User: How does a small protein grip a site that combines a greasy helix face, polar loops and scattered charges? The target is a flavodoxin domain-containing protein from Corynebacterium, and the binder is a 65-residue minibinder.

Target: MSLIVAYNSHYGSTQQYAEEFARRHGVVAEPLSDVTPGEIMVVFSPNYAGTCEGVKWLQHQDLSGAKVALAVVGMTLTEEVRTKDPMADALGEKATQVTRFYLPGRLAYSSLTRVHKAAMWGLHKMLQAKKHRSPNEEAMLQDYNTDVDRVDFSELDAIDQWLEG

Starting binder: MSFKFSEEELREIYSVGSVDFGKALVKHLKEQGFSKEEVLEVIRLLRRQVEAYLKNGEFYFILPE

The two are predicted to dock like this:
Amino acid sequence: MSLIVAYNSHYGSTQQYAEEFARRHGVVAEPLSDVTPGEIMVVFSPNYAGTCEGVKWLQHQDLSGAKVALAVVGMTLTEEVRTKDPMADALGEKATQVTRFYLPGRLAYSSLTRVHKAAMWGLHKMLQAKKHRSPNEEAMLQDYNTDVDRVDFSELDAIDQWLEG
Amino acid sequence: MSFKFSEEELREIYSVGSVDFGKALVKHLKEQGFSKEEVLEVIRLLRRQVEAYLKNGEFYFILPE
């Protein structure tokens, strides 16, 4: 049985997770654009403002008989995002076939494209205007305009266990 | 007079918070030298956040990784 490790990434933290996971299991991580589905798949994909390319890709695949995980990389506080499990809704009926993992990412404000920097500015203005903010939203306010790296390869251990179990 | 928006594009802009917020955001981006495509990309990223907010009761922003 072959393991497929696939990813998409814009700033590299998702690619780093995918490459480390692939290294642990003796395979090569492939971009989603290049990958052929297999019997066991782990897809690493960031959540960009509620949109996840890994979800879109999986929705176009026949997952019958496959063992599939989606590892979502992002800056939402891990306890909150794991509790809410937002990609379950995005996957729809495929949510029962796709095991989800949520991994902390990196936000290097100094490295952002001008478009992403402007989107962060706009979001910051929206957050400042809110009367009541969640803990995640408060963290987003506090971390604005700073470089935050929460990439932690030990977070892959749960995916290793899922693959082996 | 670098570019104008279609009716559909204006609806996208005005749906990011208030109409006044959308207008102010676009004005700010134009002053920073953004192209039309760049402005619309910013607007669309923020619209996804607003849609997530309306569905879930909070902003859900995981950009970038």

Model: It has to cover nonpolar surface while finding partners for the polar groups it buries. Every structure and outcome here is a computer prediction of binding, not a measurement. Mutated residues belong to the binder, and the residues they touch belong to the target. Each variant is compared with the incumbent, the best design so far.

User: Glu65, at the binder's tip, hydrogen-bonds to Ser9, Thr14 and the loop backbone between them. Is E65D predicted to be enhancing, neutral or detrimental?

Model: Enhancing, and it becomes the incumbent. Aspartate keeps those bonds and adds others to Ser13, Tyr48 and the Arg106 backbone. The shorter side chain probably seats its carboxylate better among the loop's hydrogen-bond donors.

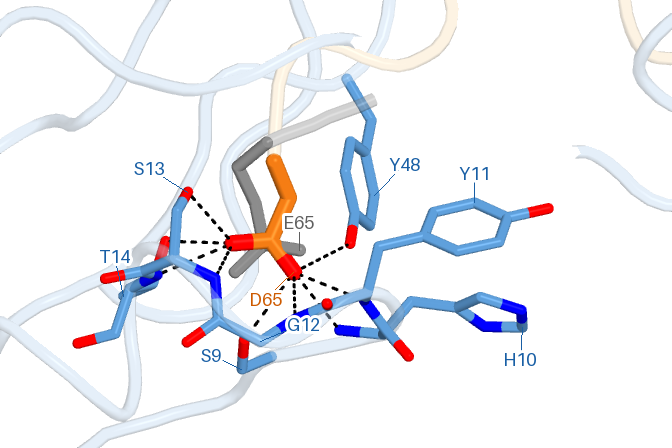
E65D beside target Ser9 through Thr14 and Tyr48, with the old side chain gray, the new one orange and target residues blue. Each close-up shows one of several predicted models, with close polar atoms joined by dashes; some don't hold up in repeat predictions, and the text doesn't count them.

User: Next door, Pro64 rests against Asn47, Tyr48, Gly74 and Met75. Does P64G lose predicted affinity?

Model: No, it is about preserved, and the incumbent stays. Glycine only grazes this surface, so the ring's packing seems dispensable.

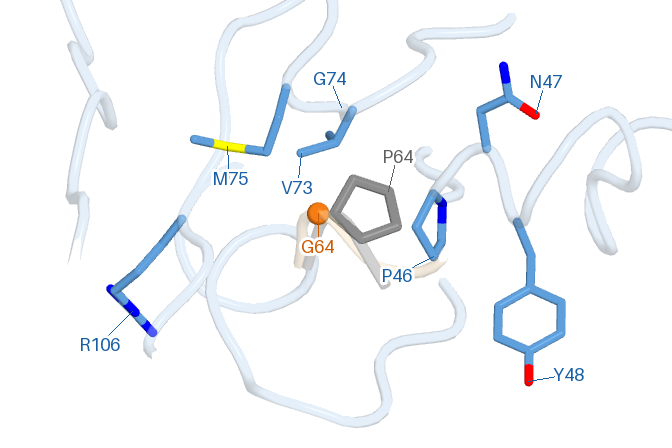
P64G near target Asn47, Tyr48, Gly74 and Met75.

User: Glu58, in the binder's tail, pairs with Lys84 and bonds to Ser134, but lies near negatively charged Glu137. Does E58Q retain less modelled affinity than the incumbent?

Model: No, about the same, so it is not adopted. Glutamine hydrogen-bonds to Glu80, Ser134 and Asn136. Losing a salt bridge and relieving a repulsion may cancel out.

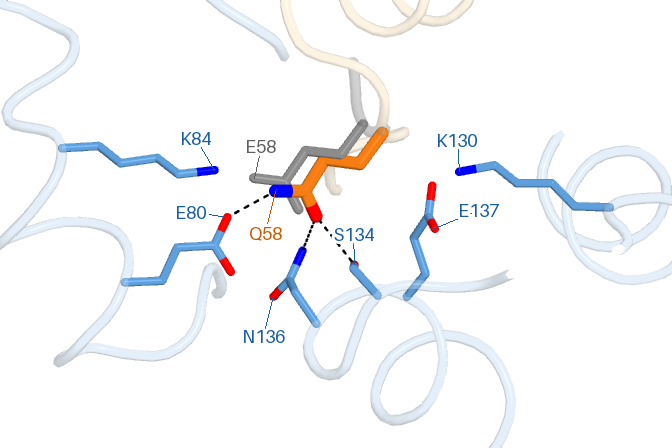
E58Q among target Glu80, Lys84, Ser134, Asn136 and Glu137.

User: Leu46, in the binder's third helix, contacts Ala119, Gly122, Leu123 and Met126. Does L46I enhance predicted binding?

Model: No, it is essentially unaltered, and leucine stays. Isoleucine reaches only Ala119 and Met126, but binder Phe21 now covers Gly122, which may compensate.

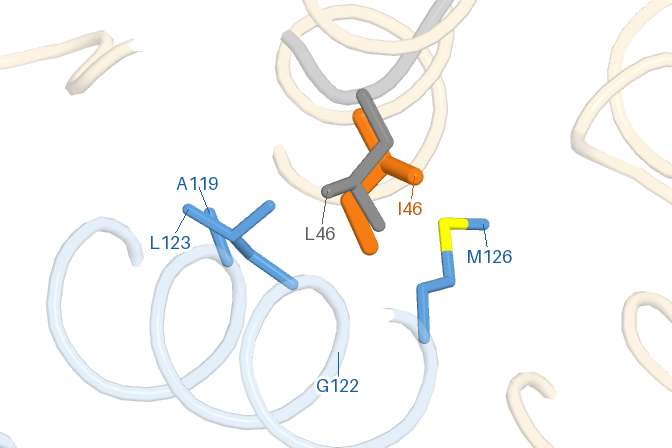
L46I against target Ala119, Gly122, Leu123 and Met126.

User: In the tail, Glu58 pairs with Lys84, Phe61 touches Met75, Leu107, Met120 and Met140, and Ile62 touches Ala119 and Leu123. Does E58R+F61H+I62L reduce the computed hold?

Model: No, the hold is much the same, and nothing carries forward. Arginine pairs with Glu80 but sits near Lys84, histidine keeps Met75 and Met140, and leucine meets Ala119 and Met120. With both charges nearby, position 58 apparently trades one compromise for another.

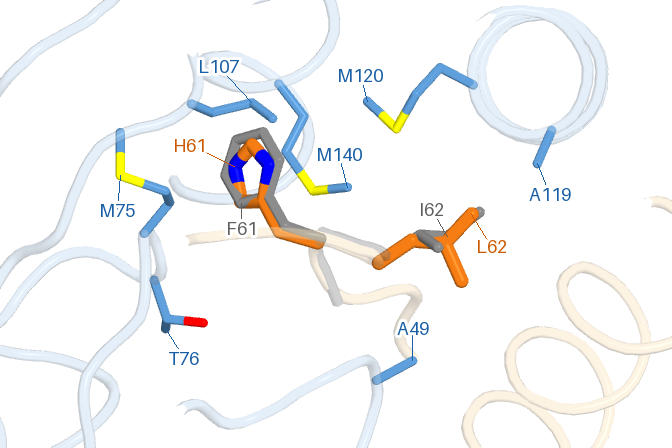
F61H and I62L near target Met75, Ala119, Met120 and Met140.

User: On the binder's helices, Phe21 touches Lys125 and Met126, Glu41 touches Val115, and Leu46 spans Ala119 to Met126. What is the predicted effect of F21V+E41F+L46Q?

Model: Negative, so the incumbent stands. Valine hardly reaches Met126, phenylalanine still meets only Val115, and glutamine loses Ala119 and Leu123. Thinner nonpolar cover of the target helix is a plausible cause, though no mutation is isolated.

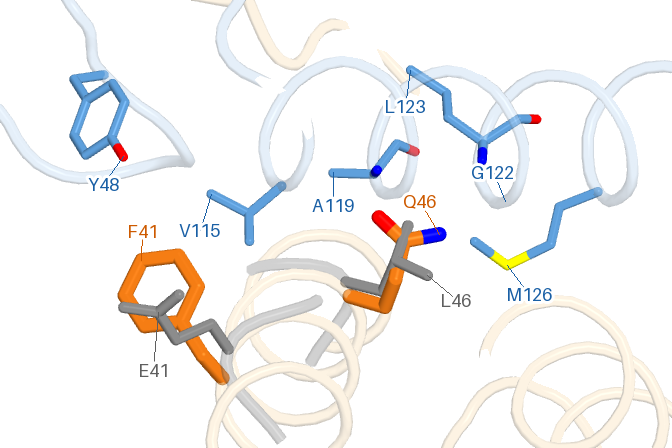
L46Q and E41F beside target Val115, Ala119, Leu123 and Met126.

User: Phe34, in a loop between binder helices, lies on Arg114, Val115 and Ala118. How would you classify the predicted effect of F34Y?

Model: Neutral, and it is not kept. Tyrosine bonds to the Arg114 backbone but gives up Val115, perhaps an even exchange.

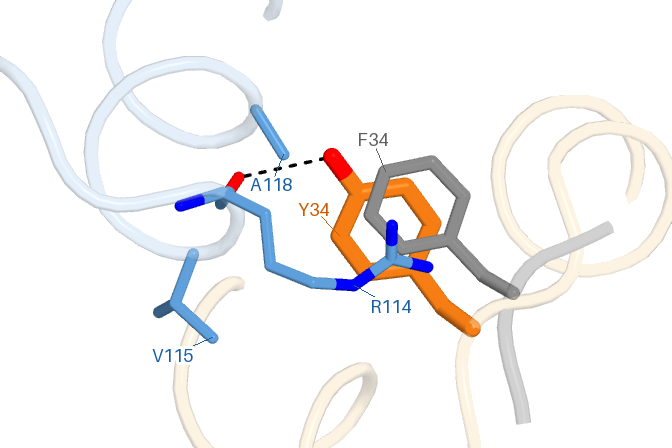
F34Y against target Arg114, Val115 and Ala118.

User: Pro64 still sits against Asn47, Tyr48, Gly74 and Met75. Does P64I lose modelled affinity?

Model: Yes, affinity is predicted to fall, and proline stays. Isoleucine keeps all of those but Tyr48. Since glycine is tolerated, lost packing is an unlikely explanation; a bulky branched residue may suit this stretch of backbone poorly.

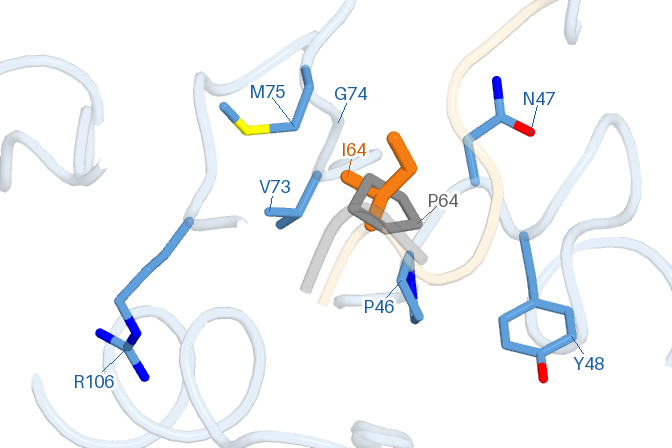
P64I near target Asn47, Tyr48, Gly74 and Met75.

User: In the tail, Phe59 touches Leu123, Met126, Leu127, Lys130 and Glu137, Leu63 touches only His116, and Pro64 is as before. Does F59Y+L63F+P64G retain less predicted affinity than the incumbent?

Model: No, it holds more and becomes the incumbent. Tyrosine keeps most of the old contacts, while Phe63 reaches Tyr11, Tyr48, Leu112, His116, Ala119 and Met120. Filling that pocket may drive the gain, possibly helped by glycine's flexibility. P64G alone is neutral, but the other two are not separated.

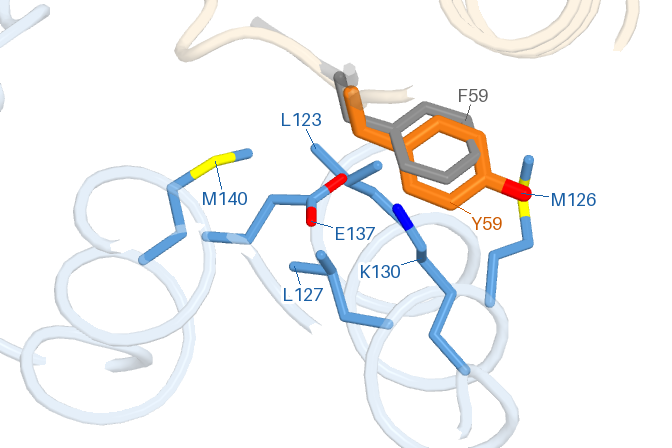
F59Y beside target Leu123, Met126, Leu127, Lys130 and Glu137.

User: Phe61 now contacts Met75, Leu107, Ala139 and Met140. Does F61E enhance computed binding?

Model: No, it is about unaltered, so phenylalanine remains. Glutamate lies along Gly74, Met75 and Thr76 and bonds to the Met75 backbone, while its own backbone bonds to Ala49. Polar contacts seem able to replace the ring's packing here.

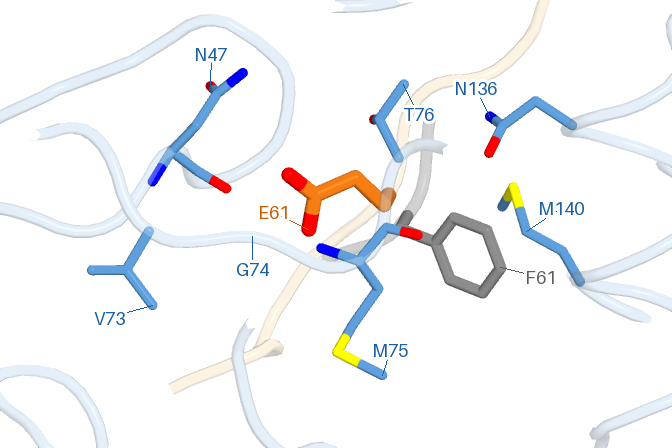
F61E near target Gly74, Met75, Thr76 and Met140.

User: Leu29, in the second helix, grazes Ala118, Phe34 covers Arg114, Val115 and Ala118, and Gln49, in the third helix, touches Leu123. Does L29W+F34D+Q49L reduce the predicted hold?

Model: Yes, greatly, and it is discarded. Tryptophan reaches Ala118 and Trp121, aspartate forms a salt bridge with Arg114, and leucine moves to target Ala49. Losing the ring at 34 may be costly, and binder Leu46 also leaves Ala119 and Met126, but the blame cannot be divided.

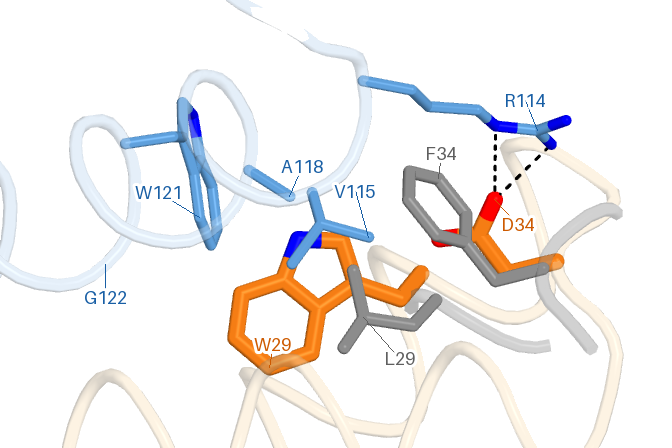
F34D and L29W near target Arg114, Val115, Ala118 and Trp121.

User: Leu29 has only that glancing contact with Ala118. What does L29T do to predicted binding?

Model: Neutral, and the incumbent is unchanged. Threonine grazes Ala118 too, suggesting that neither residue contributes much to the interface.

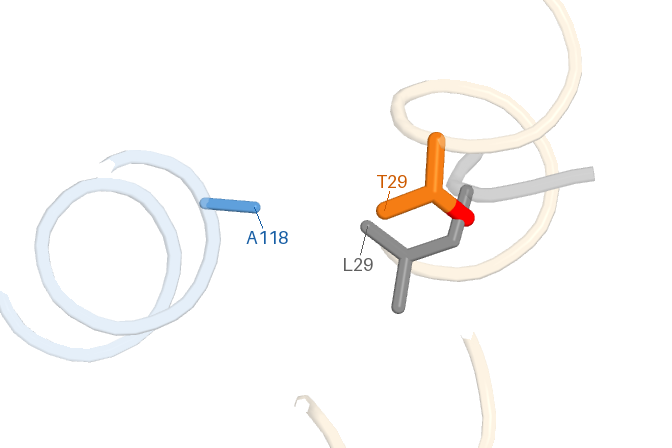
L29T near target Ala118.

User: Glu41 touches Val115, and Phe63 fills the pocket between Tyr11, Tyr48 and the target helix. Is E41W+F63Y modelled as enhancing, neutral or detrimental?

Model: Strongly detrimental, so neither is kept. Tryptophan adds His116, but tyrosine loses Tyr11, Leu112 and Ala119, and the binder's third helix sheds contacts with Val115 and Ala119. The hydroxyl may fit the pocket badly, or tryptophan may wedge the helices apart.

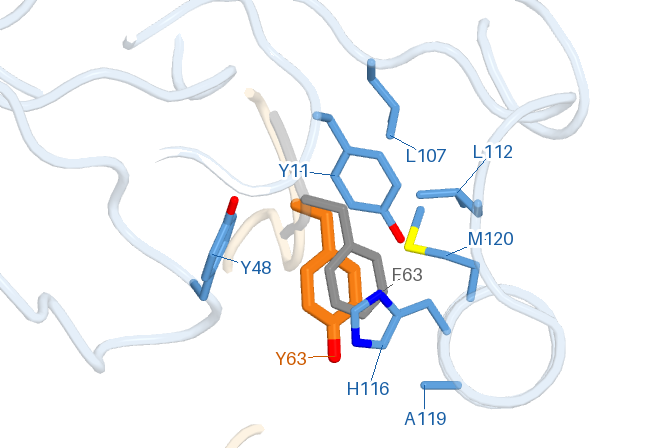
F63Y among target Tyr11, Tyr48, Leu112, His116 and Met120.

User: Phe34 covers Arg114, Val115 and Ala118, Leu46 spans Ala119 to Met126, and Phe61 touches Met75, Leu107, Ala139 and Met140. Does F34S+L46F+F61V lose predicted affinity?

Model: Yes, a great deal, and it is dropped. Serine only bonds to Arg114, Phe46 misses Ala119, and valine keeps just Met140. Because position 61 tolerates losing its ring to glutamate, suspicion leans toward the other two, without proof.

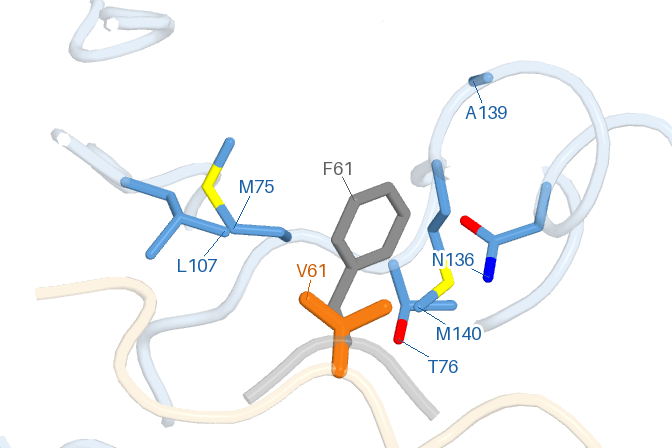
F61V near target Met75, Leu107, Ala139 and Met140.

User: Leu25, in the second helix, rests on Trp121, and Asp65 bonds throughout the loop from Ser9 to Thr14. Does L25Y+D65I retain less computed affinity than the incumbent?

Model: Yes, less, so the incumbent stands. Tyrosine keeps Trp121 and adds Gly122 and a bond to the Ala118 backbone. Isoleucine lies against Pro46 and Val73 through Met75, with only a backbone bond to Tyr11. The missing carboxylate network is the likelier cause.

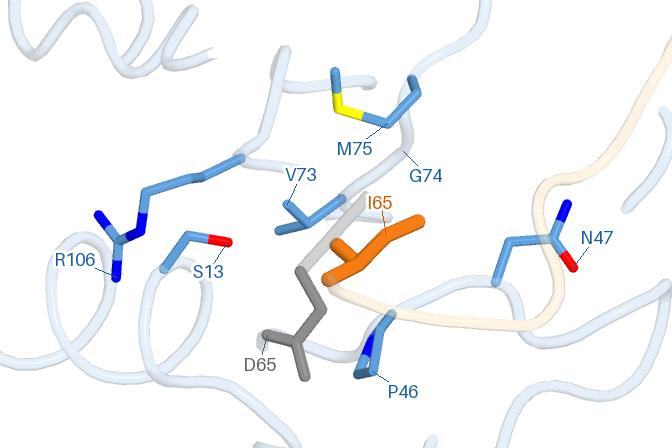
D65I near target Ser13, Pro46, Val73, Gly74 and Met75.

User: Val42, in the third helix, sits against Val115, Ala118 and Ala119. Does V42S enhance predicted binding?

Model: No, it reduces it, and valine stays. Serine scarcely reaches any of the three, and binder Leu46 loses Ala119. A small polar side chain probably leaves this nonpolar patch poorly filled.

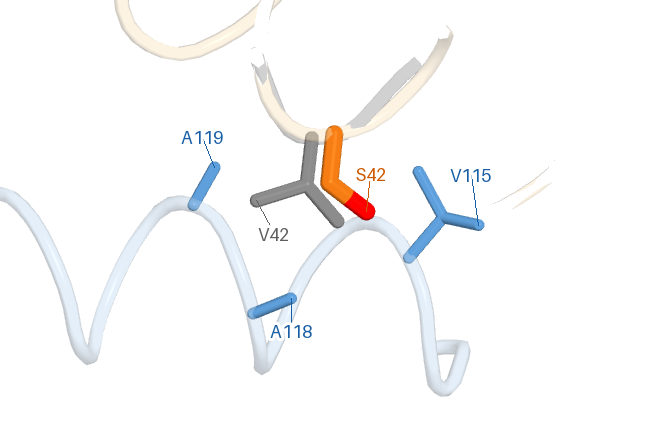
V42S facing target Val115, Ala118 and Ala119.

User: Phe21 touches Lys125 and Met126, Lys55 in the third helix brushes Asp89, and Asp65 sits in the Ser9 loop. Does F21L+K55R+D65H weaken the modelled hold?

Model: Yes, severely, and it is set aside. The binder shifts position, leucine keeps only Met126, and arginine finds no stable partner. Histidine leaves the loop, bonding to Arg106 and Ser111. That again suggests the loop favors a carboxylate, though the other mutations may contribute.

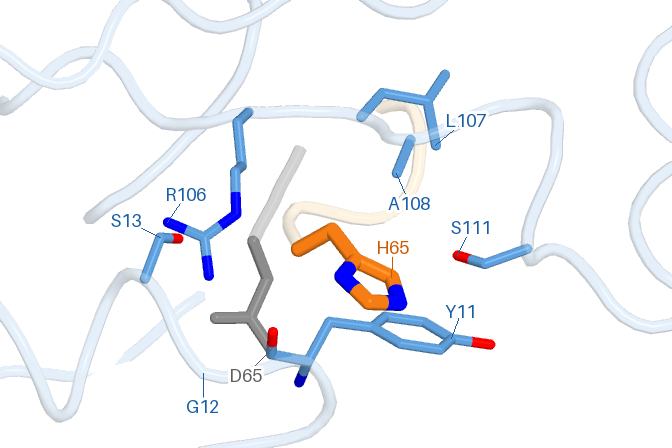
D65H near target Tyr11, Ser13, Arg106 and Ser111.

User: Phe63 contacts Tyr11, Tyr48, Leu112, His116, Ala119 and Met120. How does F63R affect predicted binding?

Model: Negatively, so phenylalanine stays. Arginine keeps only Tyr11 and His116, and the binder moves. A flexible, charged chain is probably a poor substitute for a ring in this largely nonpolar pocket.

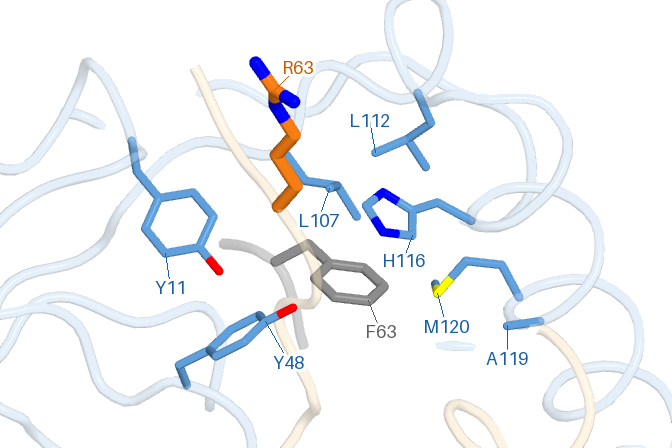
F63R among target Tyr11, Tyr48, Leu112, His116 and Met120.

User: Gln32, in the second helix, grazes Arg114, and Ala52, in the third, has no lasting contact. Is Q32E+A52N predicted to be enhancing, neutral or detrimental?

Model: Enhancing, and it becomes the incumbent. Glutamate still only grazes Arg114, but asparagine bonds to the backbone of target Ala49. Binder Arg48 and Phe61 also gain bonds to that loop's backbone. This network may explain the gain, although attraction between Glu32 and Arg114 cannot be excluded.

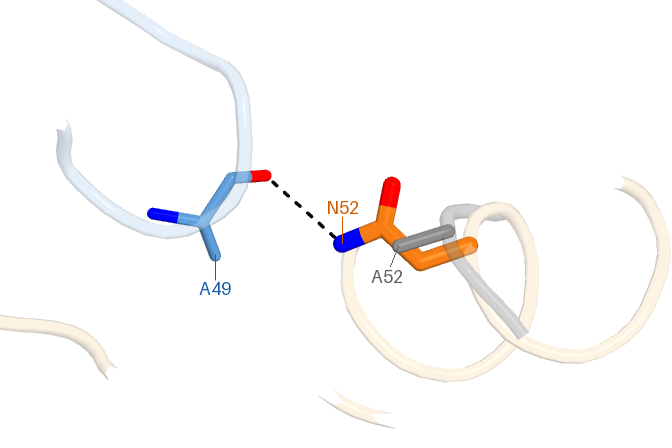
A52N beside target Ala49.

User: Which design comes out best overall?

Model: That one, carrying Q32E+A52N+F59Y+L63F+P64G+E65D. It is predicted to bind far better than the start, with a confidently modelled interface.

Final binder: MSFKFSEEELREIYSVGSVDFGKALVKHLKEEGFSKEEVLEVIRLLRRQVENYLKNGEYYFIFGD

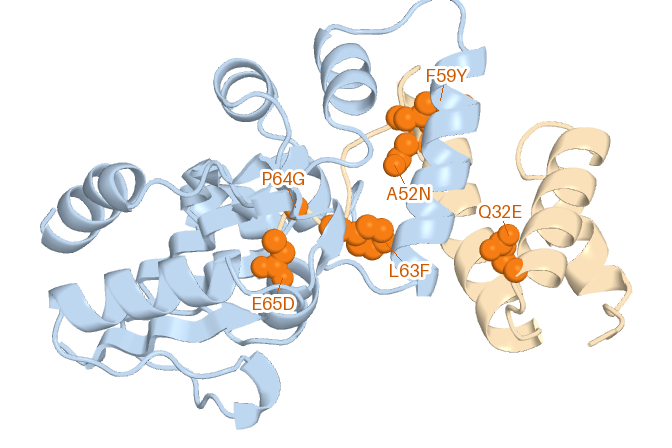
The final complex, with the target pale blue, the binder pale orange and side chains that differ from the start as orange spheres.

User: What does this target want from a binder?

Model: The predictions favor a short carboxylate at binder position 65, facing the target loop from Ser9 to Thr14, and phenylalanine at 63, in the pocket beside target Tyr11 and Tyr48. Between them, glycine or proline suits position 64.

Along the target helix from Arg114 to Lys130, they favor nonpolar cover: valine at 42, leucine or isoleucine at 46, and aromatic rings at 21, 34 and 59. Hydrogen bonds from 48 and 52 to the backbone around target Ala49 also look useful. Much of that evidence comes from combined mutations or contacts alone. Positions 29, 58 and 61 tolerate some change.

The predictions argue against serine at 42, arginine at 63 and isoleucine at 64. Less directly, they warn against removing the ring at 34 or the carboxylate at 65, and against large aromatics at 41.